Side-chain substitutions in a minibinder against YlbF

A methionine on a late helix of the target offered a long, flexible, nonpolar side chain to an approaching binder, amid leucines and a stretch rich in acidic residues. The target was the cell fate regulator YlbF (YheA/YmcA/DUF963 family) from Alicyclobacillus, and the binder was a 65-residue minibinder with three helices.

Target sequence: MNSPKPVDMVELLSLTEELADAILESDEVKAYQEAEAKLQNNPKARKLLQQFQDLTEQIAELQARGVPAIHMANMLKTLESVKQELDSEPEAVLLQKSAENVENLLEQIGKQMARPLTEPYTFKKD

Starting binder: MSLFGFGFFSAMSLKRSIIDWLIQLAEKILTNDKDDDDDDDKLEEEFLRALRSAKDQLRAAASSS

Computed backbone of the complex, before any changes:
């Protein structure tokens, strides 16, 4: 073939899966998964986290439908109350911090994909 | 902001979420309507190179001990 090398969807998907595997093997994701395992030993924190997830999903759905914030005021107050209770649970705090570290890793990878010409990617913890 | 909701913690569910996020990112980057630069093939090659570089850097960081 005399054409330039076109992007192959098979190659794109293969590299994407390889990168996902590498992310799963990172220290950040391992710490997240360990934190999740520790959470299983705290039923109170698990229940609070389920509440937090349920409220977050409901709020996100209403926001996507254009519901004004004033109609969600009680849900937002309850979400803040649940968050304050979660802040008193060590396993939930650990999970939150490890999740933030994973999100920071993914954000750095996303920046590398959007700006491939500038900086070598580094996987540092703060 | 919360890419990971509390309660979806299996490695398979997490892998799927990461793959979906990467594919969405690829679509956003590779379908940029600014064809003024006339370099869609170049952008695609750079994107694939960035994927490989990120994978290699992560694997190197995870393997070093």
């Amino acid at each position: 073939m005399n054409s330039p090398k076109p992007v192959d969807m098979v190659e794109l998907l293969s590299l994407t899966e390889e990168l996902a595997d590498a992310i799963l093997e990172s220290d950040e994701v391992k710490a997240y998964q360990e934190a999740e395992a520790k959470l299983q030993n705290n039923p109170k924190a698990r229940k609070l986290l389920q509440q937090f997830q349920d409220l977050t999903e409901q709020i996100a759905e209403l926001q996507a439908r254009g519901v004004p914030a004033i109609h969600m005021a009680n849900m937002l107050k309850t979400l803040e109350s649940v968050k304050q209770e979660l802040d008193s649970e060590p396993e939930a705090v650990l999970l939150q911090k490890s999740a933030e570290n994973v999100e920071n890793l993914l954000e750095q990878i996303g920046k590398q994909m959007a700006r491939p010409l500038t900086e070598p990617y580094t996987f540092k913890k703060d | 902001m919360s890419l990971f909701g509390f309660g979806f913690f299996s490695a398979m569910s997490l892998k799927r979420s990461i793959i979906d996020w990467l594919i969405q990112l690829a679509e956003k980057i590779l379908t940029n309507d600014k064809d003024d630069d006339d370099d869609d093939d170049k952008l695609e090659e750079e994107f694939l190179r960035a994927l490989r570089s990120a994978k290699d850097q992560l694997r190197a960081a995870a393997s070093s001990s």

All structures and outcomes here were computed, not measured. Each trial made substitutions in the working design, the best binder up to that point, and was compared with it.

1. The predicted affinity of the L3K/L51F variant came out behind the starting design. Binder Leu3 had packed against target Leu106 and made a backbone hydrogen bond to Glu103, whereas lysine found no stable partner. On the third helix, Phe51 kept target Leu15 and Met113 and added Thr16 and Leu19, but the pair was not kept.

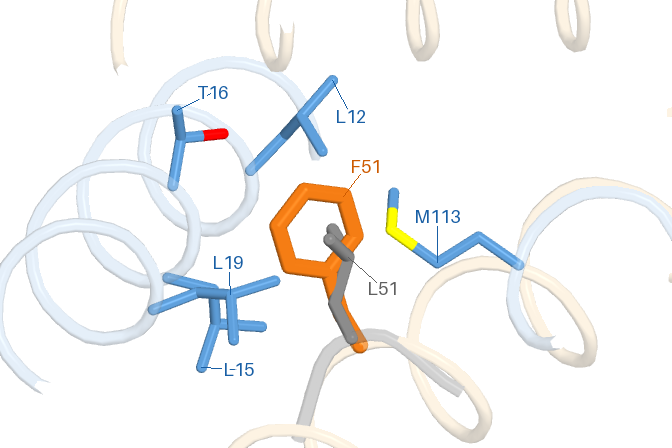
L51F among target Leu12, Leu15, Thr16, Leu19 and Met113, with the old side chain gray, the new one orange and target residues blue. Throughout, dashed lines are the polar contacts of just the one model drawn; only those that persist from model to model count as bonds in the text.

2. With S2H and K55W, predicted affinity diminished. Binder position 2 only grazed target Glu103 either way. Trp55 still lay against target Glu18 and Leu19, but exchanged lysine's salt bridge to Glu18 for a hydrogen bond to its backbone. Removing a positive charge beside this acidic stretch may have been costly.

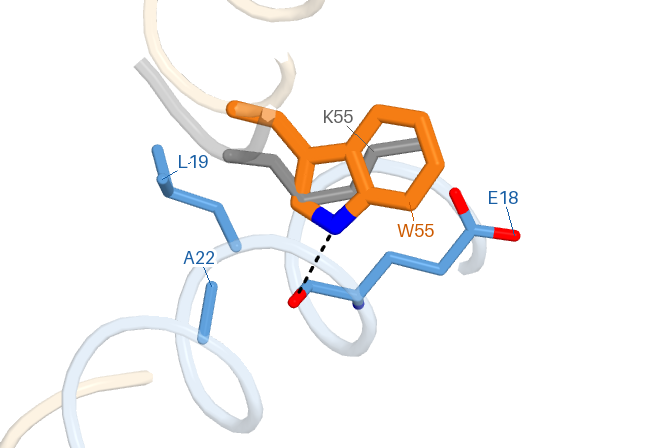
K55W beside target Glu18, Leu19 and Ala22.

3. Carrying F6I and F9H, the binder was predicted to outperform the working design. Position 6 stayed marginal, near target Gln53. In the following loop, His9 gave up phenylalanine's packing on target Tyr32 and only brushed Glu36. Binder Leu3, however, gained packing on target Tyr32 and Ala99 and a backbone hydrogen bond to Tyr32, so the benefit may have come from reseating the N-terminus. Both substitutions were carried forward.

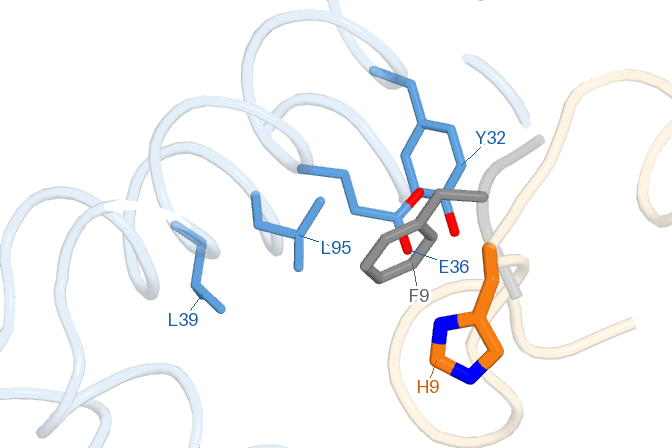
F9H near target Tyr32, Glu36, Leu39 and Leu95.

4. The L3V/G7Y variant fell behind in predicted affinity. The shorter valine lost leucine's hold on target Tyr32, Ala99, Val102 and Glu103. Binder Tyr7 reached target Glu36, but binder Phe4 left target Leu49, Phe52 and Leu86. The loop's new contact apparently could not offset the disturbed nonpolar packing.

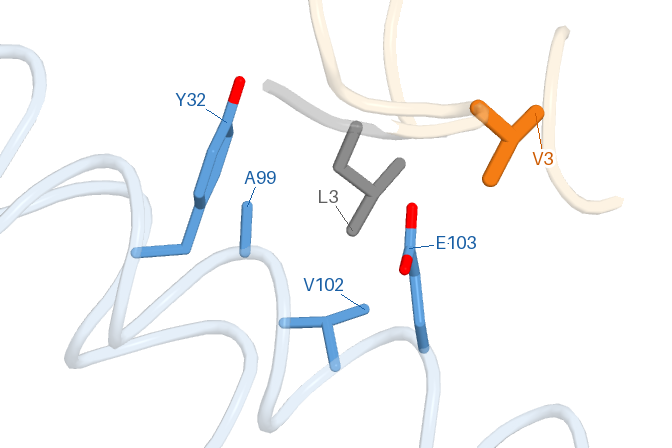
L3V with target Tyr32, Ala99, Val102 and Glu103.

5. A50Q and A54Q improved predicted affinity. On the binder's third helix, Gln50 packed against target Met113 as alanine had, while Gln54 kept Leu19 and also reached Ile109 and Met113. Glutamine's methylene groups can cover nonpolar surface while its amide stays near water, which may explain the gain. The pair entered the working design together.

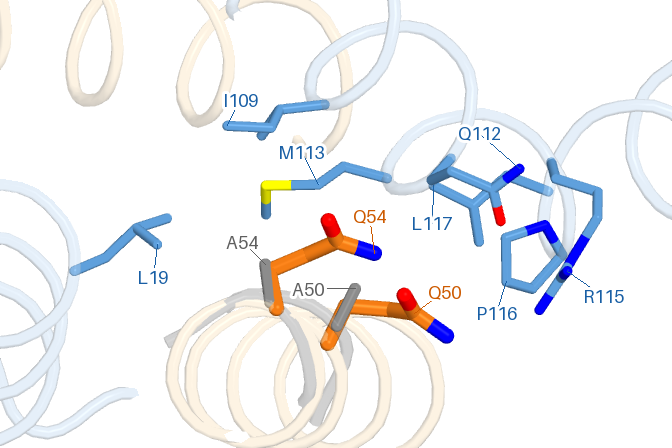
A50Q and A54Q facing target Leu19, Ile109, Gln112 and Met113.

6. With F8S and I18F, the binder was modelled to perform much like the working design. Ser8 lost the loop's backbone hydrogen bond to target Tyr32, although binder His9 formed a hydrogen bond to that residue. On the second helix, Phe18 extended isoleucine's packing on target Ala20 and Ile23 to Leu24, Val29, Val102 and Leu106. Gains and losses may have cancelled, and neither substitution was kept.

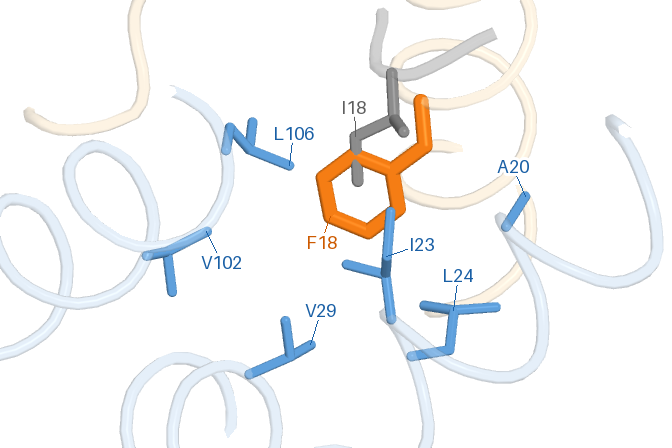
I18F among target Ala20, Ile23, Leu24, Val29, Val102 and Leu106.

7. Predicted affinity for E44Y/Q54Y trailed the working design. Binder Glu44 had rested on target Pro6 and Val7, hydrogen-bonding to the Val7 backbone, while tyrosine only skimmed Asp8 and Leu12. Tyr54 kept target Ile109 and Met113 but traded Leu19 for Gln112. Either ring may have fitted less well than the flexible side chain it replaced.

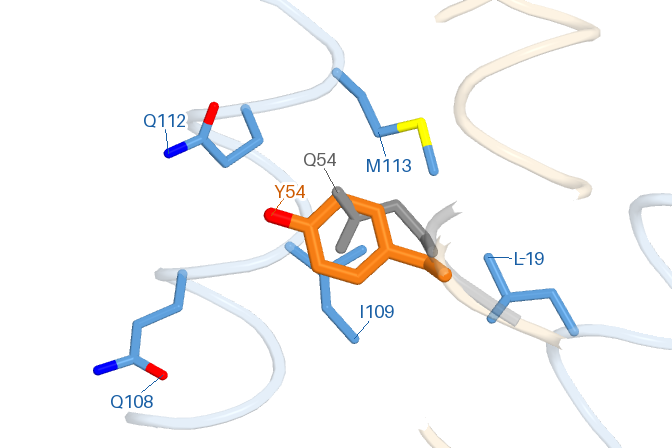
Q54Y beside target Leu19, Ile109, Gln112 and Met113.

8. F4T and W21L sharply diminished predicted affinity. Binder Phe4 had filled a pocket lined by target Leu49, Phe52, Leu86, Leu95 and Gln96, and threonine merely approached Gln53. Binder Trp21 had covered target Leu106 and Gly110, where leucine made no lasting contact. A glycine leaves room for a broad ring, and both smaller replacements probably left nonpolar surface uncovered.

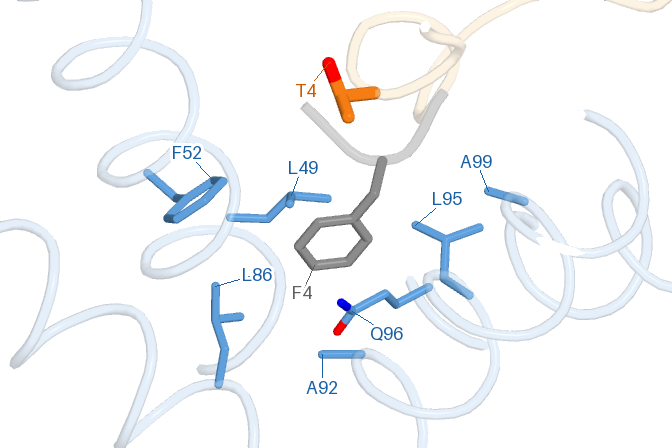
F4T with target Leu49, Phe52, Leu86, Leu95 and Gln96.

9. Given F8G and I19L, the binder underperformed in the prediction. Binder Leu19 packed on target Thr16, Glu17 and Ala20, just as isoleucine had. Gly8 moved its backbone hydrogen bond from target Tyr32 to Glu36, and binder Leu3 lost Tyr32 and Ala99. A more flexible loop may have unsettled the N-terminus.

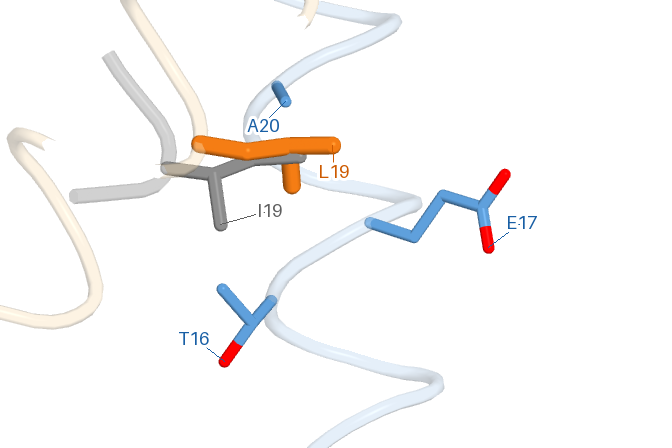
I19L against target Thr16, Glu17 and Ala20.

10. The F8H/I23R variant came out lower in predicted affinity. Binder His8 lacked the backbone hydrogen bond to target Tyr32, and binder Leu3 again left that tyrosine. On the second helix, Ile23 had packed against target Leu13, a nonpolar partner that the charged arginine hardly reached.

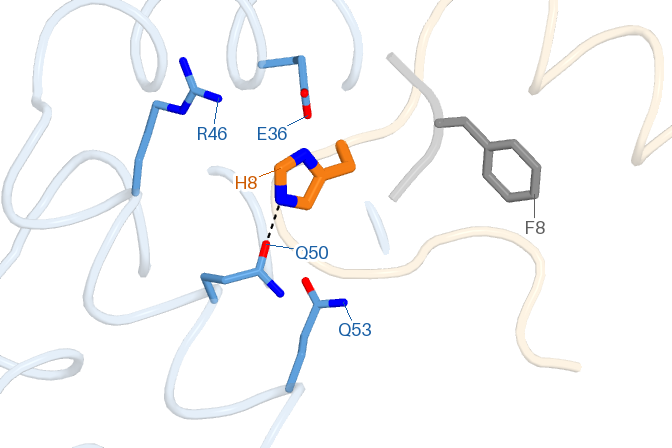
F8H with target Glu36, Arg46, Gln50 and Gln53, the old binder overlaid on the new pose.

11. Under L14Q and I18F, predicted affinity dropped steeply. Binder Leu14 had spanned target Leu24 and Tyr32, while glutamine only grazed Leu106. The binder shifted, and Phe18 now lay on target Ile23, Leu106 and Ile109. Since I18F had been tolerated alongside F8S, suspicion fell on the polar Gln14, although the combination could have been responsible.

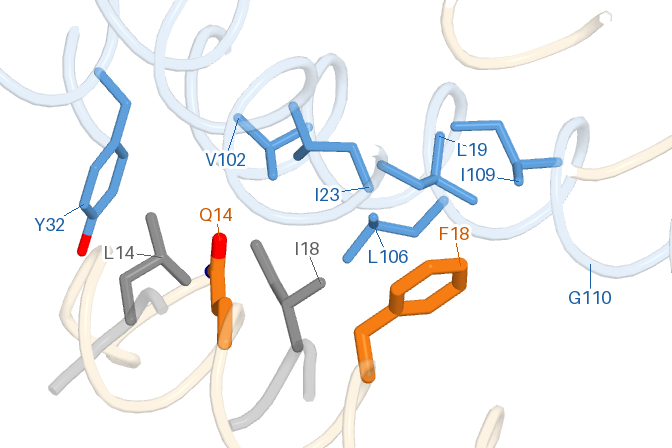
I18F and L14Q with target Ile23, Tyr32, Leu106 and Ile109.

12. With L51R and Q54P, the binder was predicted to perform far below the working design. Binder Leu51 had packed on target Leu15 and Met113, and Gln54 on Leu19, Ile109 and Met113. The variant could not be placed reliably, so its contacts were unknown. Arginine would bring charge into a nonpolar seam, and proline tends to break a helix.

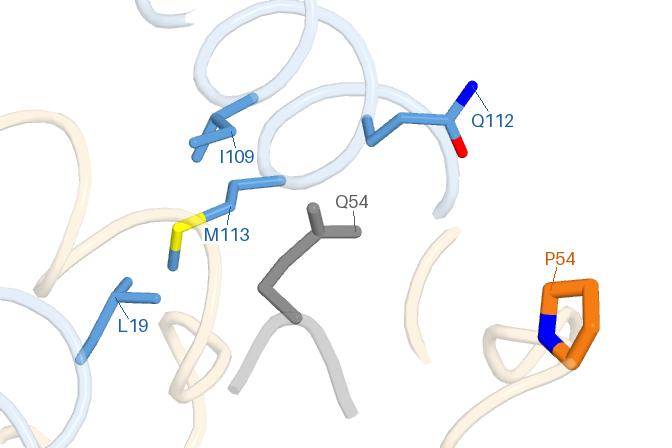
Q54P near target Leu19, Ile109, Gln112 and Met113, the variant overlaid on the earlier design's pose.

13. The computed affinity of G5D/I19M fell short of the working design. Binder Met19 preserved the packing on target Thr16, Glu17 and Ala20. Gly5 had sat lightly by target Phe52 and Gln53, but aspartate lay near the like-charged Glu103. Repulsion may have contributed, and binder Leu3 also lost target Tyr32 and Ala99.

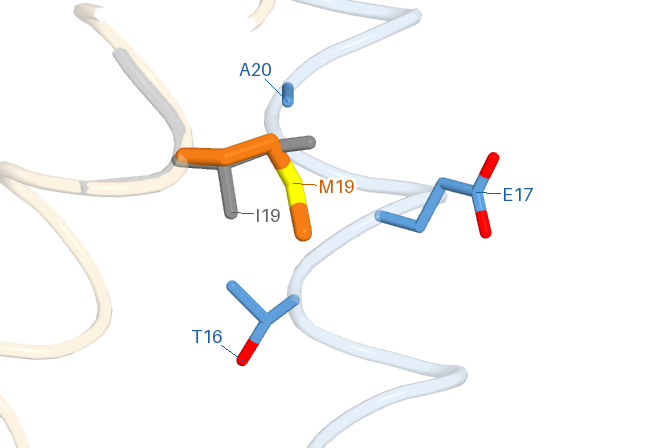
I19M against target Thr16, Glu17 and Ala20.

14. L25A and L58K greatly reduced predicted affinity. Alanine was too short to maintain binder Leu25's packing on target Met113. Lys58 kept target Ala22 and exchanged Ile23 for Leu19 and Ile109, placing a charged side chain among nonpolar ones. Both changes plausibly weakened the hydrophobic core of the interface.

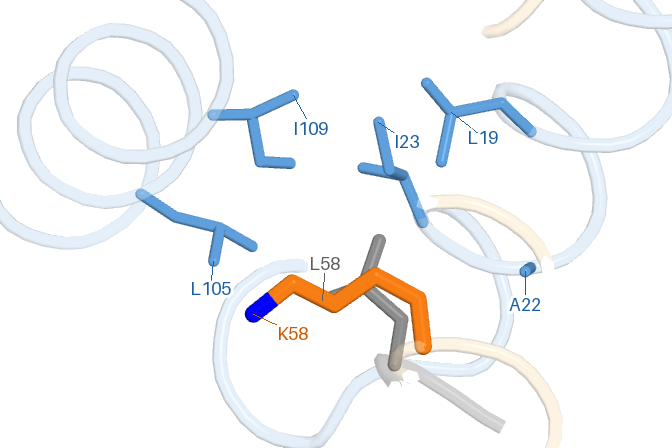
L58K among target Leu19, Ala22, Ile23, Leu105 and Ile109.

15. Bearing L48G and R52Y, the binder underperformed by a wide predicted margin. Glycine gave up nearly all of binder Leu48's packing on target Glu11, Leu12 and Leu15, and may also have loosened the third helix. Tyr52 still touched target Leu15 but could not replace arginine's salt bridge to Glu11.

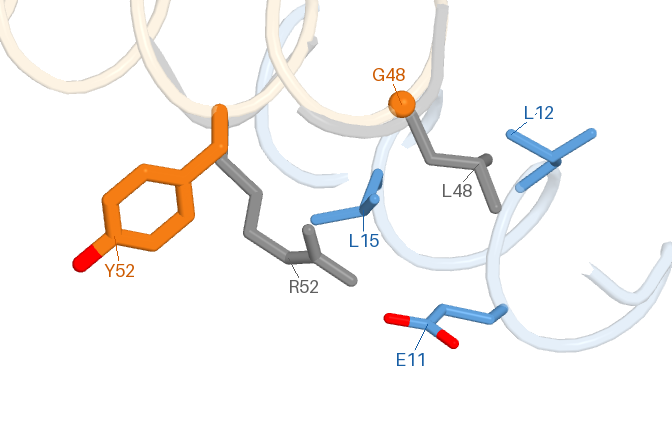
L48G and R52Y facing target Glu11, Leu12 and Leu15.

16. The L3K/A62D variant came out behind in modelled affinity. Binder Lys3 again found no stable partner, forfeiting target Tyr32, Ala99, Val102 and Glu103. Near the binder's C-terminus, Ala62 had just brushed target Glu25, while aspartate came close to Asp27, a probable source of repulsion.

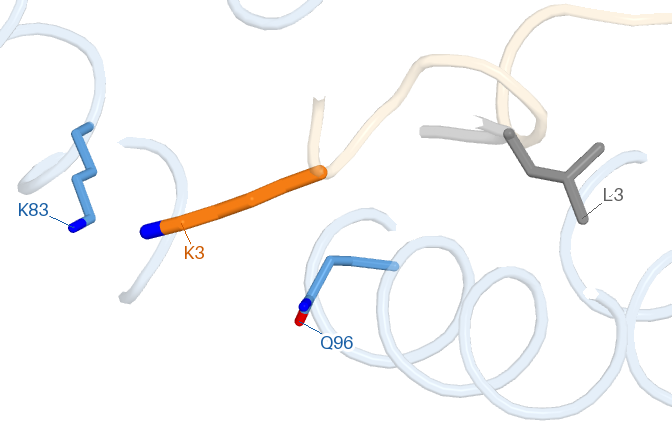
L3K with target Lys83 and Gln96, the old binder overlaid on the new pose.

17. With I29V and N32F, predicted affinity was roughly retained. Binder Val29 kept isoleucine's packing on target Ala114 and Leu117, and Phe32 reached Leu117 where asparagine had made no regular contact. Elsewhere, binder Glu44 lost its packing on target Val7 and Gln54 lost Met113, perhaps offsetting the addition. The pair was not adopted.

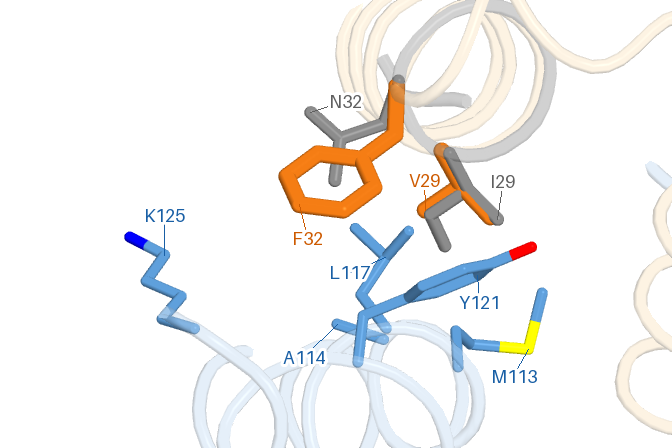
I29V and N32F near target Met113, Ala114 and Leu117.

The best design overall came from trial 5 and carried F6I, F9H, A50Q and A54Q. It was predicted to bind far better than the starting design, with a confidently modelled interface.

Final binder: MSLFGIGFHSAMSLKRSIIDWLIQLAEKILTNDKDDDDDDDKLEEEFLRQLRSQKDQLRAAASSS

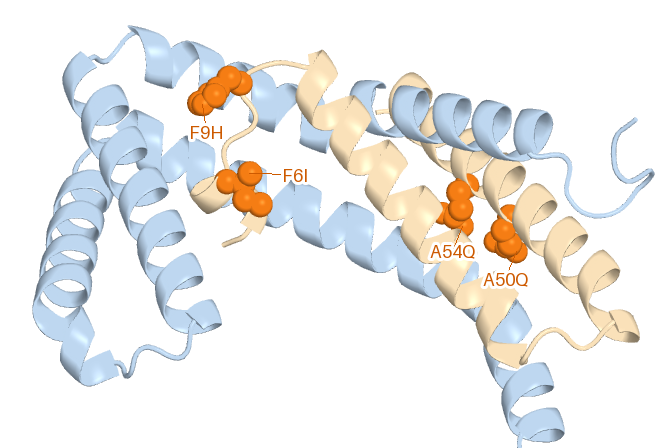
The final complex, with the target pale blue, the binder pale orange and side chains that differ from the start as orange spheres.

Because substitutions came in pairs, individual preferences remained inferences. The predictions favored nonpolar anchors at the binder's N-terminus: Leu3 against target Tyr32 and Ala99, and Phe4 in the pocket around target Phe52. They also favored large hydrophobic side chains along the other helices, with Leu14 on target Leu24, Trp21 over Leu106 and Gly110, Leu25 and Leu51 on Met113, Leu48 on Leu12 and Leu15, and Leu58 on Ala22 and Ile23. Binder positions 18 and 29 appeared to tolerate some change in nonpolar size.

Around that core, the predictions favored glutamines at binder positions 50 and 54 beside target Met113, Ile6 together with His9, and Glu44 at the backbone of target Val7. Positive side chains suited the acidic stretch, with binder Arg52 paired to target Glu11 and Lys55 to Glu18. The changes to avoid, by these predictions, were shrinking the anchors, putting charged or polar groups in their place, introducing glycine or proline into the third helix, and adding acidic residues near target Asp27 or Glu103.